User: The target is an effector-associated domain-containing protein from Saprospirales.

Target sequence: MHLFSAIRDLIERNQIDAALQSMRTLLDNSPLLQEAIHQSARWKDIQSQIRRGAVGHEDANVTKNQIRDGLLGLQEIEEQEQQPAIPGGNREDGCDVSDCGEDL

Starting nanobody, numbered sequentially along the chain: QVQLQESGGGLVQAGGSLRLSCAASERHFDRISFGWFRQAPGREREFLAQISYNGGTPYYAESVKDRTTISRDNAKNTVYLEMNNLNADDTGIYFCAAIYGNGGGRPSDYRYWGQGTQVTVSS

The two are predicted to dock like this:
């Protein structure tokens, strides 16, 4: 999927606001949406603390790195969840007829 | 969605020890970091310890680091807090907190919280 690699590129280029916006769109129908919203709130909070001088340089960088790692982890989980289940030894697609009722 | 349940609180004598457990219901337990906090009446929540999902060295609040241990058992989806040499200032409600990824020592870092378990230290 091109969207997952695009989001990873945004995070790696430190374009976190764009990455967060794209992740919230990607996760719109995912149980992970609230995790991305939480990381977005942490990002806004640490930026506010930096502007107010309420956090030291090193502590701010630790928090920012935690948020970036969290976003990468969320997108990895979602990417895995969107892939078909691994089949029971005889085939690769992992889907049988009774479990794949939503072809549309 | 992570649900957390603390246990192991109660009455403890001064000089004694506590061991708290936090059971987590989450299939991605290995992607979740945990913190322990406590709250005395009329006080804000105080950070105690954090253990990361990826095996980093746990870290502790300076005020308790010499007598506190956090650990996790990924096979049991459980996090533990041990604290020795208790005193009256250790009385309060102890909370387990969790986040996908890593959190630090701020309560706002953590998205998921247990209901808490009361610890009361008597002399």
């Amino acid at each position: 999927m091109h969207l997952f690699s695009a989001i990873r590129d945004l995070i790696e280029r430190n374009q976190i606001d764009a990455a967060l916006q794209s992740m919230r769109t990607l996760l719109d129908n995912s149980p992970l949406l609230q995790e991305a919203i939480h990381q977005s709130a942490r990002w806004k909070d640490i930026q506010s603390q930096i502007r107010r001088g309420a956090v030291g340089h090193e502590d701010a960088n630790v928090t920012k790195n935690q948020i970036r790692d969290g976003l990468l982890g969320l997108q990895e989980i979602e990417e895995q969840e969107q892939q078909p289940a691994i089949p029971g030894g005889n085939r690769e697609d992992g889907c049988d007829v009774s479990d794949c009722g939503e072809d549309l | 969605q992570v649900q957390l349940q603390e246990s192991g609180g109660g009455l403890v004598q001064a000089g004694g020890s506590l061991r708290l457990s936090c059971a987590a219901s989450e299939r991605h337990f290995d992607r979740i970091s945990f913190g322990w906090f406590r709250q005395a009446p009329g006080r804000e929540r105080e950070f105690l310890a954090q253990i990361s999902y990826n095996g980093g060295t746990p870290y502790y609040a300076e005020s308790v680091k010499d007598r506190t241990t956090i650990s996790r058992d990924n096979a049991k989806n459980t996090v533990y807090l041990e604290m020795n040499n208790l005193n009256a200032d250790d009385t309060g409600i102890y909370f387990c907190a969790a986040i996908y990824g890593n959190g630090g020592g701020r309560p706002s870092d953590y998205r998921y919280w247990g209901q808490g378990t009361q610890v009361t230290v008597s002399s």

Every structure and change in binding here is predicted, not measured.

Would a binder with Arg31→Tyr, Ile99→Val and Arg111→Ser be a stronger or a weaker candidate?

Reply: Stronger, by prediction, so this variant becomes the working design. In CDR1, Arg31 hydrogen-bonded to the backbone of target Gly73 and lay against Ile77. Tyr31 covers Gly73, Glu76 and Ile77 and hydrogen-bonds to Glu76 and Gln80. In CDR3, Val99 loosens the packing on target His38 and Arg42, while Ser111 trades a salt bridge with Glu35 for hydrogen bonds to Glu35 and His38. Tyrosine's broader fit may help, but no replacement is isolated.

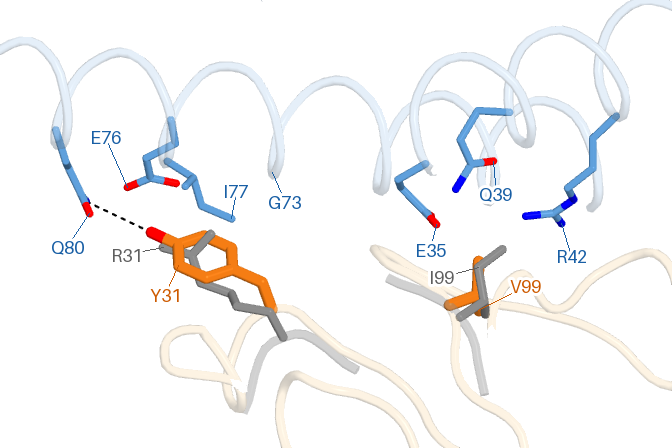
Arg31→Tyr and Ile99→Val, old side chains gray and new ones orange, with target residues including Glu35, Arg42, Glu76 and Ile77 in blue. In every panel, a dashed line is a polar contact in that particular model; the description keeps to bonds found in a majority of the models.

User: Suppose someone swapped in Tyr31→Phe and Ser111→Ala. Would that be an upgrade?

Reply: No, a large predicted downgrade. Each replacement removes a hydroxyl. Phe31 keeps only the packing on target Ile77, losing the hydrogen bonds to Glu76 and Gln80. Ala111 still rests on target His38 but no longer bonds to it or to Glu35. Either hydroxyl, or both, may matter.

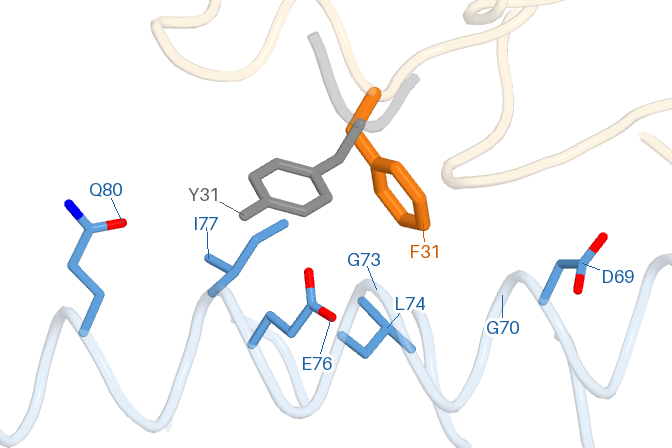
Tyr31→Phe near target Gly73, Glu76, Ile77 and Gln80.

User: Hypothetically, would His28→Asn, Val99→Thr and Ser111→Ala make binding worse or better?

Reply: Much worse, in the prediction. Asn28 lies against target Ile77 as histidine did, and Thr99 stays peripheral. Ala111 again gives up the hydrogen bonds to target Glu35 and His38, and binder Tyr100 loses its backbone bond to Glu35, though Tyr112 regains contact there. Two poor variants now share Ala111, which casts suspicion on it without proving the case.

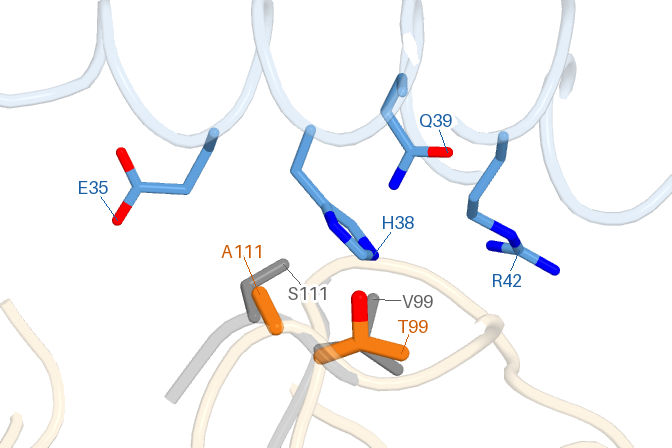
Ser111→Ala and Val99→Thr beside target Glu35, His38, Gln39 and Arg42.

User: I'm thinking about Gly103→Ala, Gly104→Asp and Asp109→Asn. Worth it?

Reply: Probably not; binding is predicted to fall. Asp109 formed a salt bridge with target Arg42, which neutral Asn109 reduces to a hydrogen bond. Ala103 loses glycine's backbone bond to target Gln66, and Asp104 still only grazes that residue. The lost charge pairing or a less flexible CDR3 could be responsible.

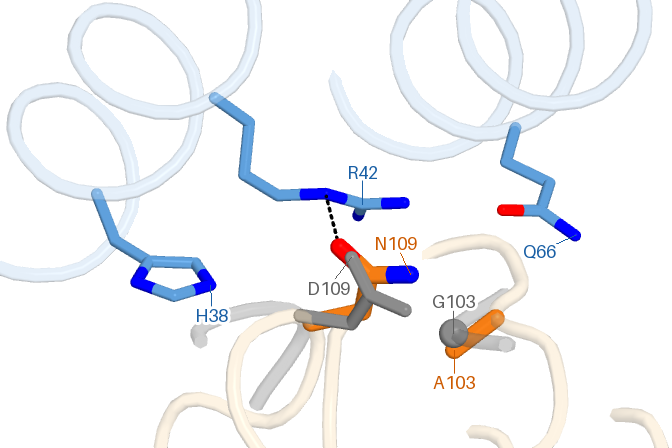
Asp109→Asn and Gly103→Ala with target His38, Arg42 and Gln66.

User: I'm worried Tyr53→Phe, Val99→Ala and Tyr110→Pro might wreck binding. Should I be?

Reply: Yes, binding is predicted to worsen sharply, and no reliable bound arrangement emerges. The original residues made only light contact: Tyr53 in CDR2 with target Asp69, Val99 around His38, and Tyr110 with His38. Those contacts don't explain the drop. Proline restricts the backbone and might distort CDR3, but that is an inference.

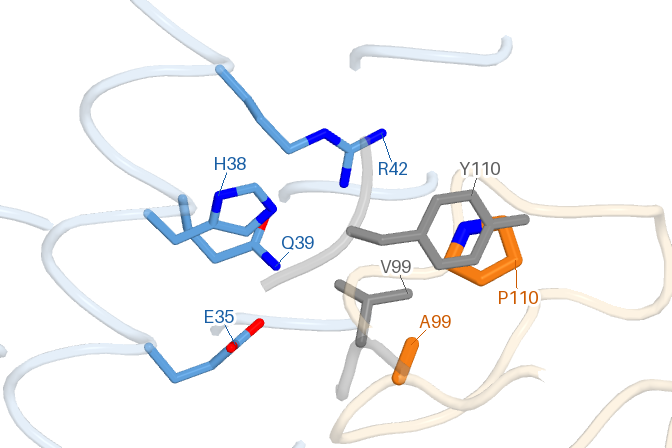
Val99→Ala and Tyr110→Pro near target Glu35, His38, Gln39 and Arg42.

User: Would Tyr53→Arg alone make a stronger or a weaker candidate?

Reply: Weaker, the prediction suggests. Arg53 turns a glancing contact with target Asp69 into a salt bridge, and binder His28 regains a hydrogen bond to Glu81. Meanwhile binder Arg106 loses its salt bridge with target Asp45. The contacts don't clearly explain the decline, and a new charge pair need not be a net gain.

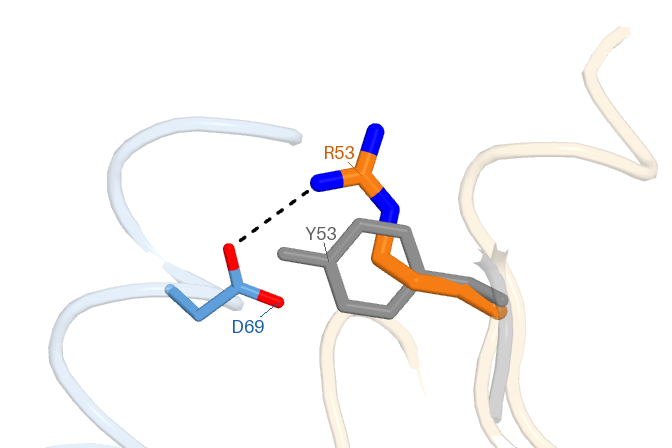
Tyr53→Arg beside target Asp69, with the old binder laid onto the new pose.

User: Suppose Tyr100→Val, Asp109→Pro and Ser111→Asp went in. An upgrade?

Reply: No, a steep predicted downgrade, with no trustworthy model of the complex. Tyr100 nestled against target Leu32, Glu35, Leu74 and Ile77, a spread that valine is probably too short to cover. Proline cannot replace Asp109's salt bridge with Arg42, and Asp111 would bring negative charge near target Glu35. Any of these could contribute.

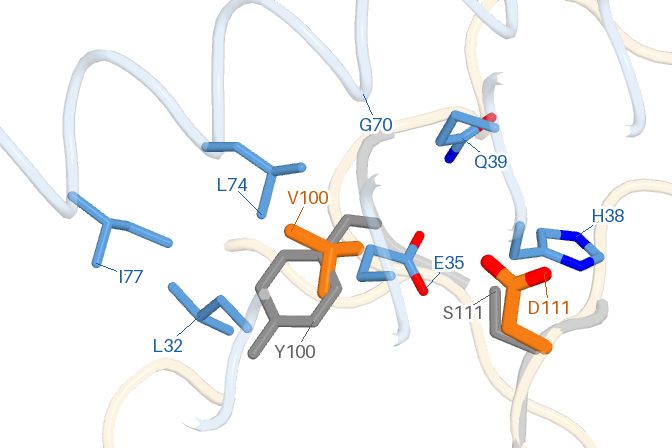
Tyr100→Val and Ser111→Asp laid onto the earlier design's pose, with target Leu32, Glu35, His38, Leu74 and Ile77.

User: Would Asn102→Gly make this binder worse or better?

Reply: Better, by prediction, and the working design now carries it. Asn102 lay against target Gln66 and bonded to Arg42 through its backbone. Gly102 keeps that bond and forms a backbone-to-backbone hydrogen bond with Gln66. Binder Tyr53 also settles onto target Asp69 and hydrogen-bonds to it, though Arg106 loses Asp45. Glycine's small size and flexibility plausibly let CDR3 fit the helix more closely.

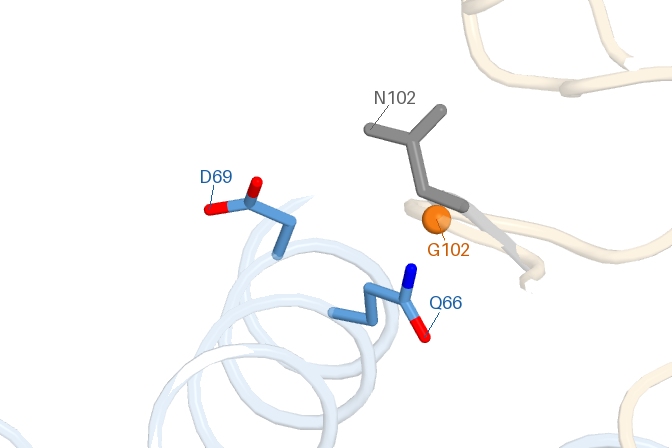
Asn102→Gly near target Gln66 and Asp69.

User: What about Tyr53→Arg now that Gly102 is in place? Worth it?

Reply: Not for binding; little change is expected, so Tyr53 stays. Tyrosine's packing and hydrogen bond with target Asp69 give way to a salt bridge, apparently an even trade. The same replacement scored worse earlier, so its effect seems to depend on the rest of the binder.

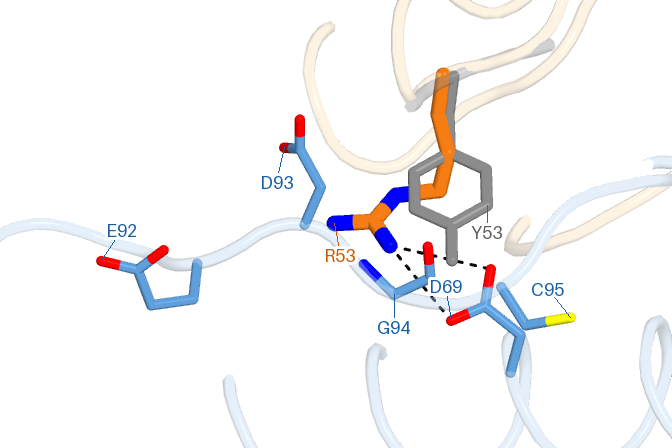
Tyr53→Arg with target Asp69, Glu92, Asp93, Gly94 and Cys95.

User: Should I worry that Tyr31→Asn and Tyr112→Val might wreck binding?

Reply: Yes, a large loss is predicted. Asn31 still meets target Ile77 but loses the ring's coverage of Gly73 and Glu76, along with the hydrogen bond to Glu76. Position 112 only brushes the target before and after. Binder Tyr100's backbone bond to Glu35 and Ser111's bond to His38 also disappear. Losing Tyr31 is a plausible cause, though Val112 may contribute.

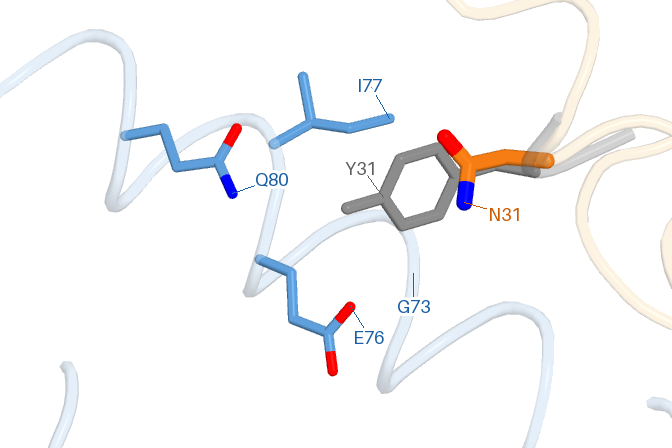
Tyr31→Asn beside target Gly73, Glu76, Ile77 and Gln80.

User: Would Val99→Ile, Gly103→Leu and Tyr110→Phe give a stronger or a weaker candidate?

Reply: Far weaker, according to the prediction. Ile99 skims the same target residues as valine, while Leu103 and Phe110 lose even the faint contacts of their predecessors. Farther away, binder Tyr31 loses its bond to target Glu76 and Tyr53 lets go of Asp69. Added bulk in CDR3 may shift the whole binder.

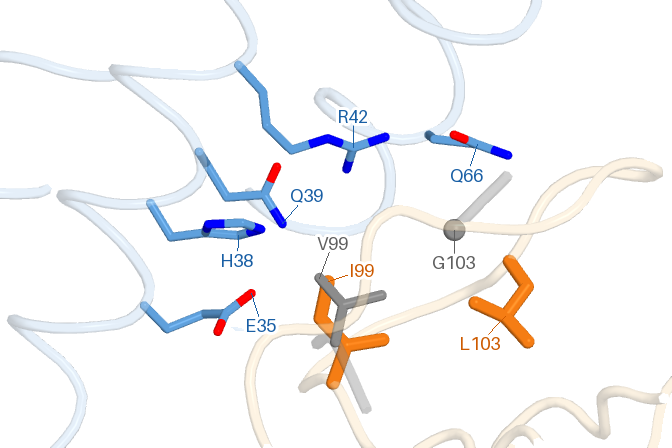
Val99→Ile and Gly103→Leu near target Glu35, His38, Arg42 and Gln66.

User: Suppose someone swapped in Tyr31→Arg and Gly101→Trp. Would that be an upgrade?

Reply: No, a major predicted downgrade, leaving no dependable binding pose. Tyr31's fit against target Gly73, Glu76 and Ile77 is given up, but the starting binder docked with Arg31. That points toward Trp101, which puts a large ring where glycine sat beside target Gln66, Asp69 and Gly70.

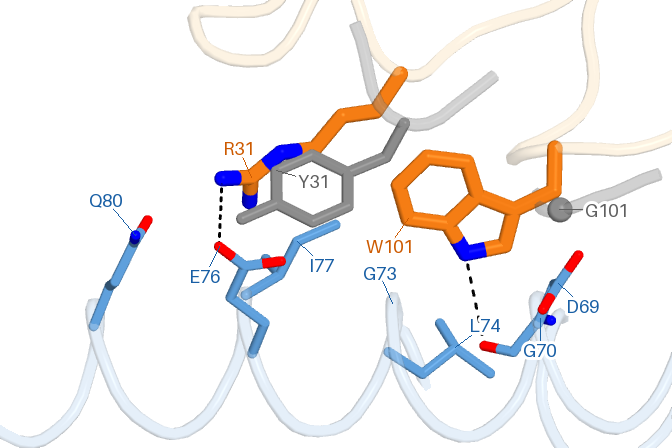
Tyr31→Arg and Gly101→Trp with target Asp69, Gly70, Gly73, Glu76 and Ile77.

User: Hypothetically, would Asp30→Ser make binding worse or better?

Reply: Neither, in the prediction, and Asp30 stays. Neither side chain at this CDR1 position makes lasting contact with the target, which probably explains why dropping the charge matters so little.

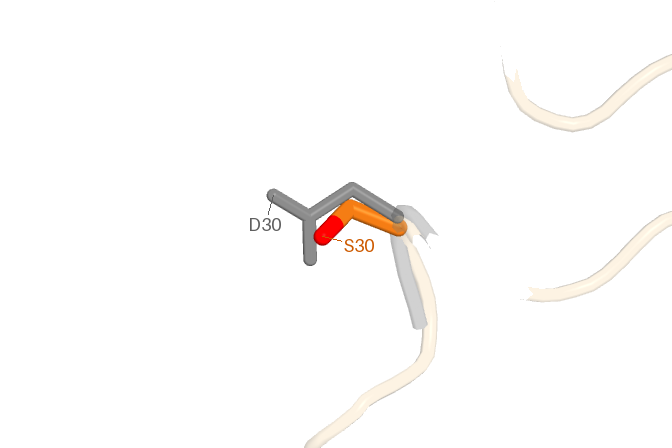
Asp30→Ser, with no target residue close enough to be drawn.

User: I'm considering Gly101→Val by itself. Worth it?

Reply: Probably not; binding is predicted to fall sharply, and no convincing complex forms in the model. Gly101 only brushed target Gln66, Asp69 and Gly70, yet replacing it is enough to unsettle the pose. Together with the tryptophan variant, this suggests that the spot lacks room for a bulky side chain or needs a backbone shape that glycine allows.

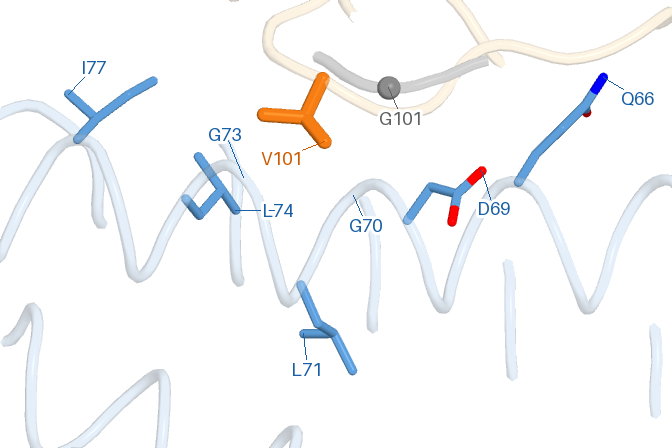
Gly101→Val near target Gln66, Asp69, Gly70 and Leu74.

User: I'm worried Tyr53→Arg with Tyr112→Ile might wreck binding. Should I be?

Reply: No, it is predicted to enhance binding, and both replacements join the working design. Arg53 again exchanges tyrosine's packing and hydrogen bond for a salt bridge with target Asp69. Ile112 only grazes target Glu35, and binder Ser111 loses its bond to His38. Arg53 alone was neutral on this design, so the gain seems to need Ile112, by itself or in combination. The contacts don't show why.

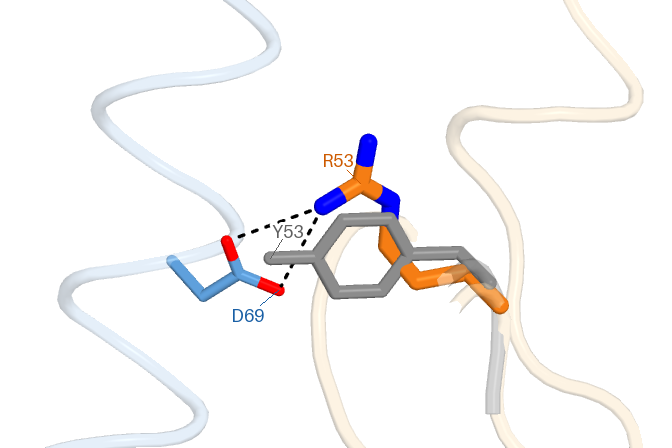
Tyr53→Arg beside target Asp69.

User: Would Arg53→His and Tyr100→Ala make a stronger or a weaker candidate?

Reply: Weaker, by prediction. His53 replaces the salt bridge to target Asp69 with packing and a hydrogen bond. Ala100 keeps the backbone bonds to target Glu35 and Gln39 but no longer reaches Leu32, Leu74 or Ile77, and binder Tyr31 loses its bond to Glu76. Uncovering that hydrophobic patch is a likely cost, though His53 may share the blame.

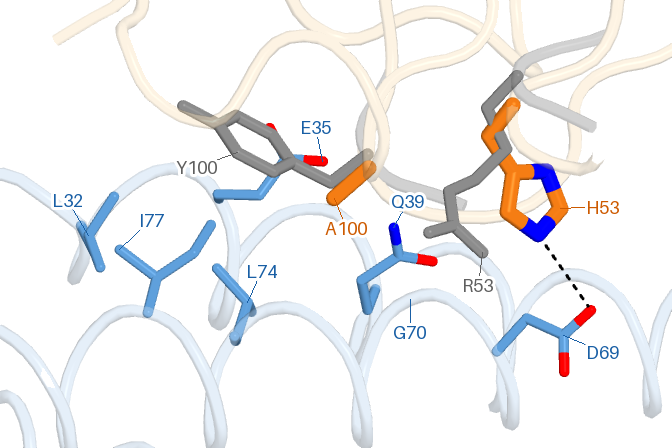
Tyr100→Ala and Arg53→His with target Leu32, Glu35, Asp69, Leu74 and Ile77.

User: Suppose Arg27→Gly went in. Would that be an upgrade?

Reply: No, more of a wash in the prediction, so Arg27 stays. Glycine gives up the salt bridge with target Glu81 and makes no lasting contact of its own. That pair, near the end of a target helix, may be too exposed to water to contribute much.

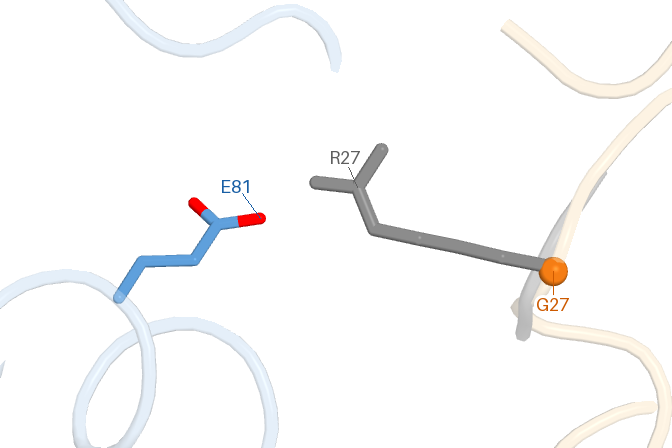
Arg27→Gly near target Glu81.

User: Which design comes out best overall, and what does this target want from a binder?

Reply: The best carries Arg31→Tyr, Tyr53→Arg, Ile99→Val, Asn102→Gly, Arg111→Ser and Tyr112→Ile. It is predicted to bind far better than the starting nanobody, with a confidently modelled interface.

Final sequence: QVQLQESGGGLVQAGGSLRLSCAASERHFDYISFGWFRQAPGREREFLAQISRNGGTPYYAESVKDRTTISRDNAKNTVYLEMNNLNADDTGIYFCAAVYGGGGGRPSDYSIWGQGTQVTVSS

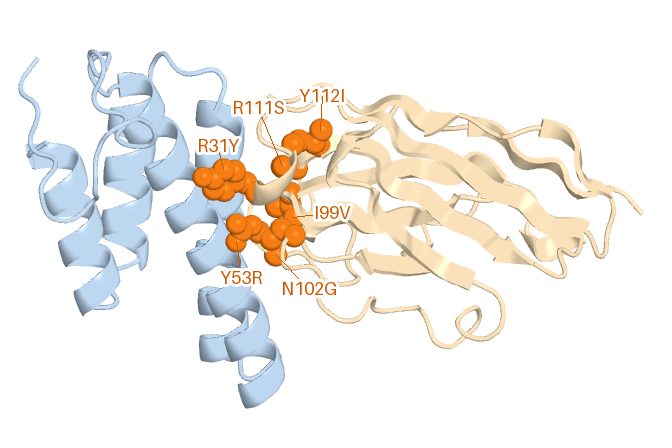
The whole final complex, target pale blue and binder pale orange, with side chains that differ from the start as orange spheres.

The predictions favor aromatic side chains against the target's helices: binder Tyr100 over Leu32, Leu74 and Ile77, and Tyr31 over Gly73 and Ile77 with its hydroxyl reaching Glu76. They also favor an acidic residue at binder position 109 opposite target Arg42, and a small hydrogen-bonding one at 111 beside Glu35 and His38. These preferences come from variants with several replacements, so each is tentative.

The clearest single-replacement evidence favors glycine at binder positions 101 and 102, where CDR3 runs close to target Gln66. Arg53 facing target Asp69 is favored in company with Ile112, while binder positions 27 and 30 tolerate the replacements tried.

The predictions argue against bulk at 101 and, less directly, against replacing Gly103, putting proline at 109 or 110, or removing the hydroxyls at 31 and 111. Here they favor a close fit more consistently than an extra salt bridge.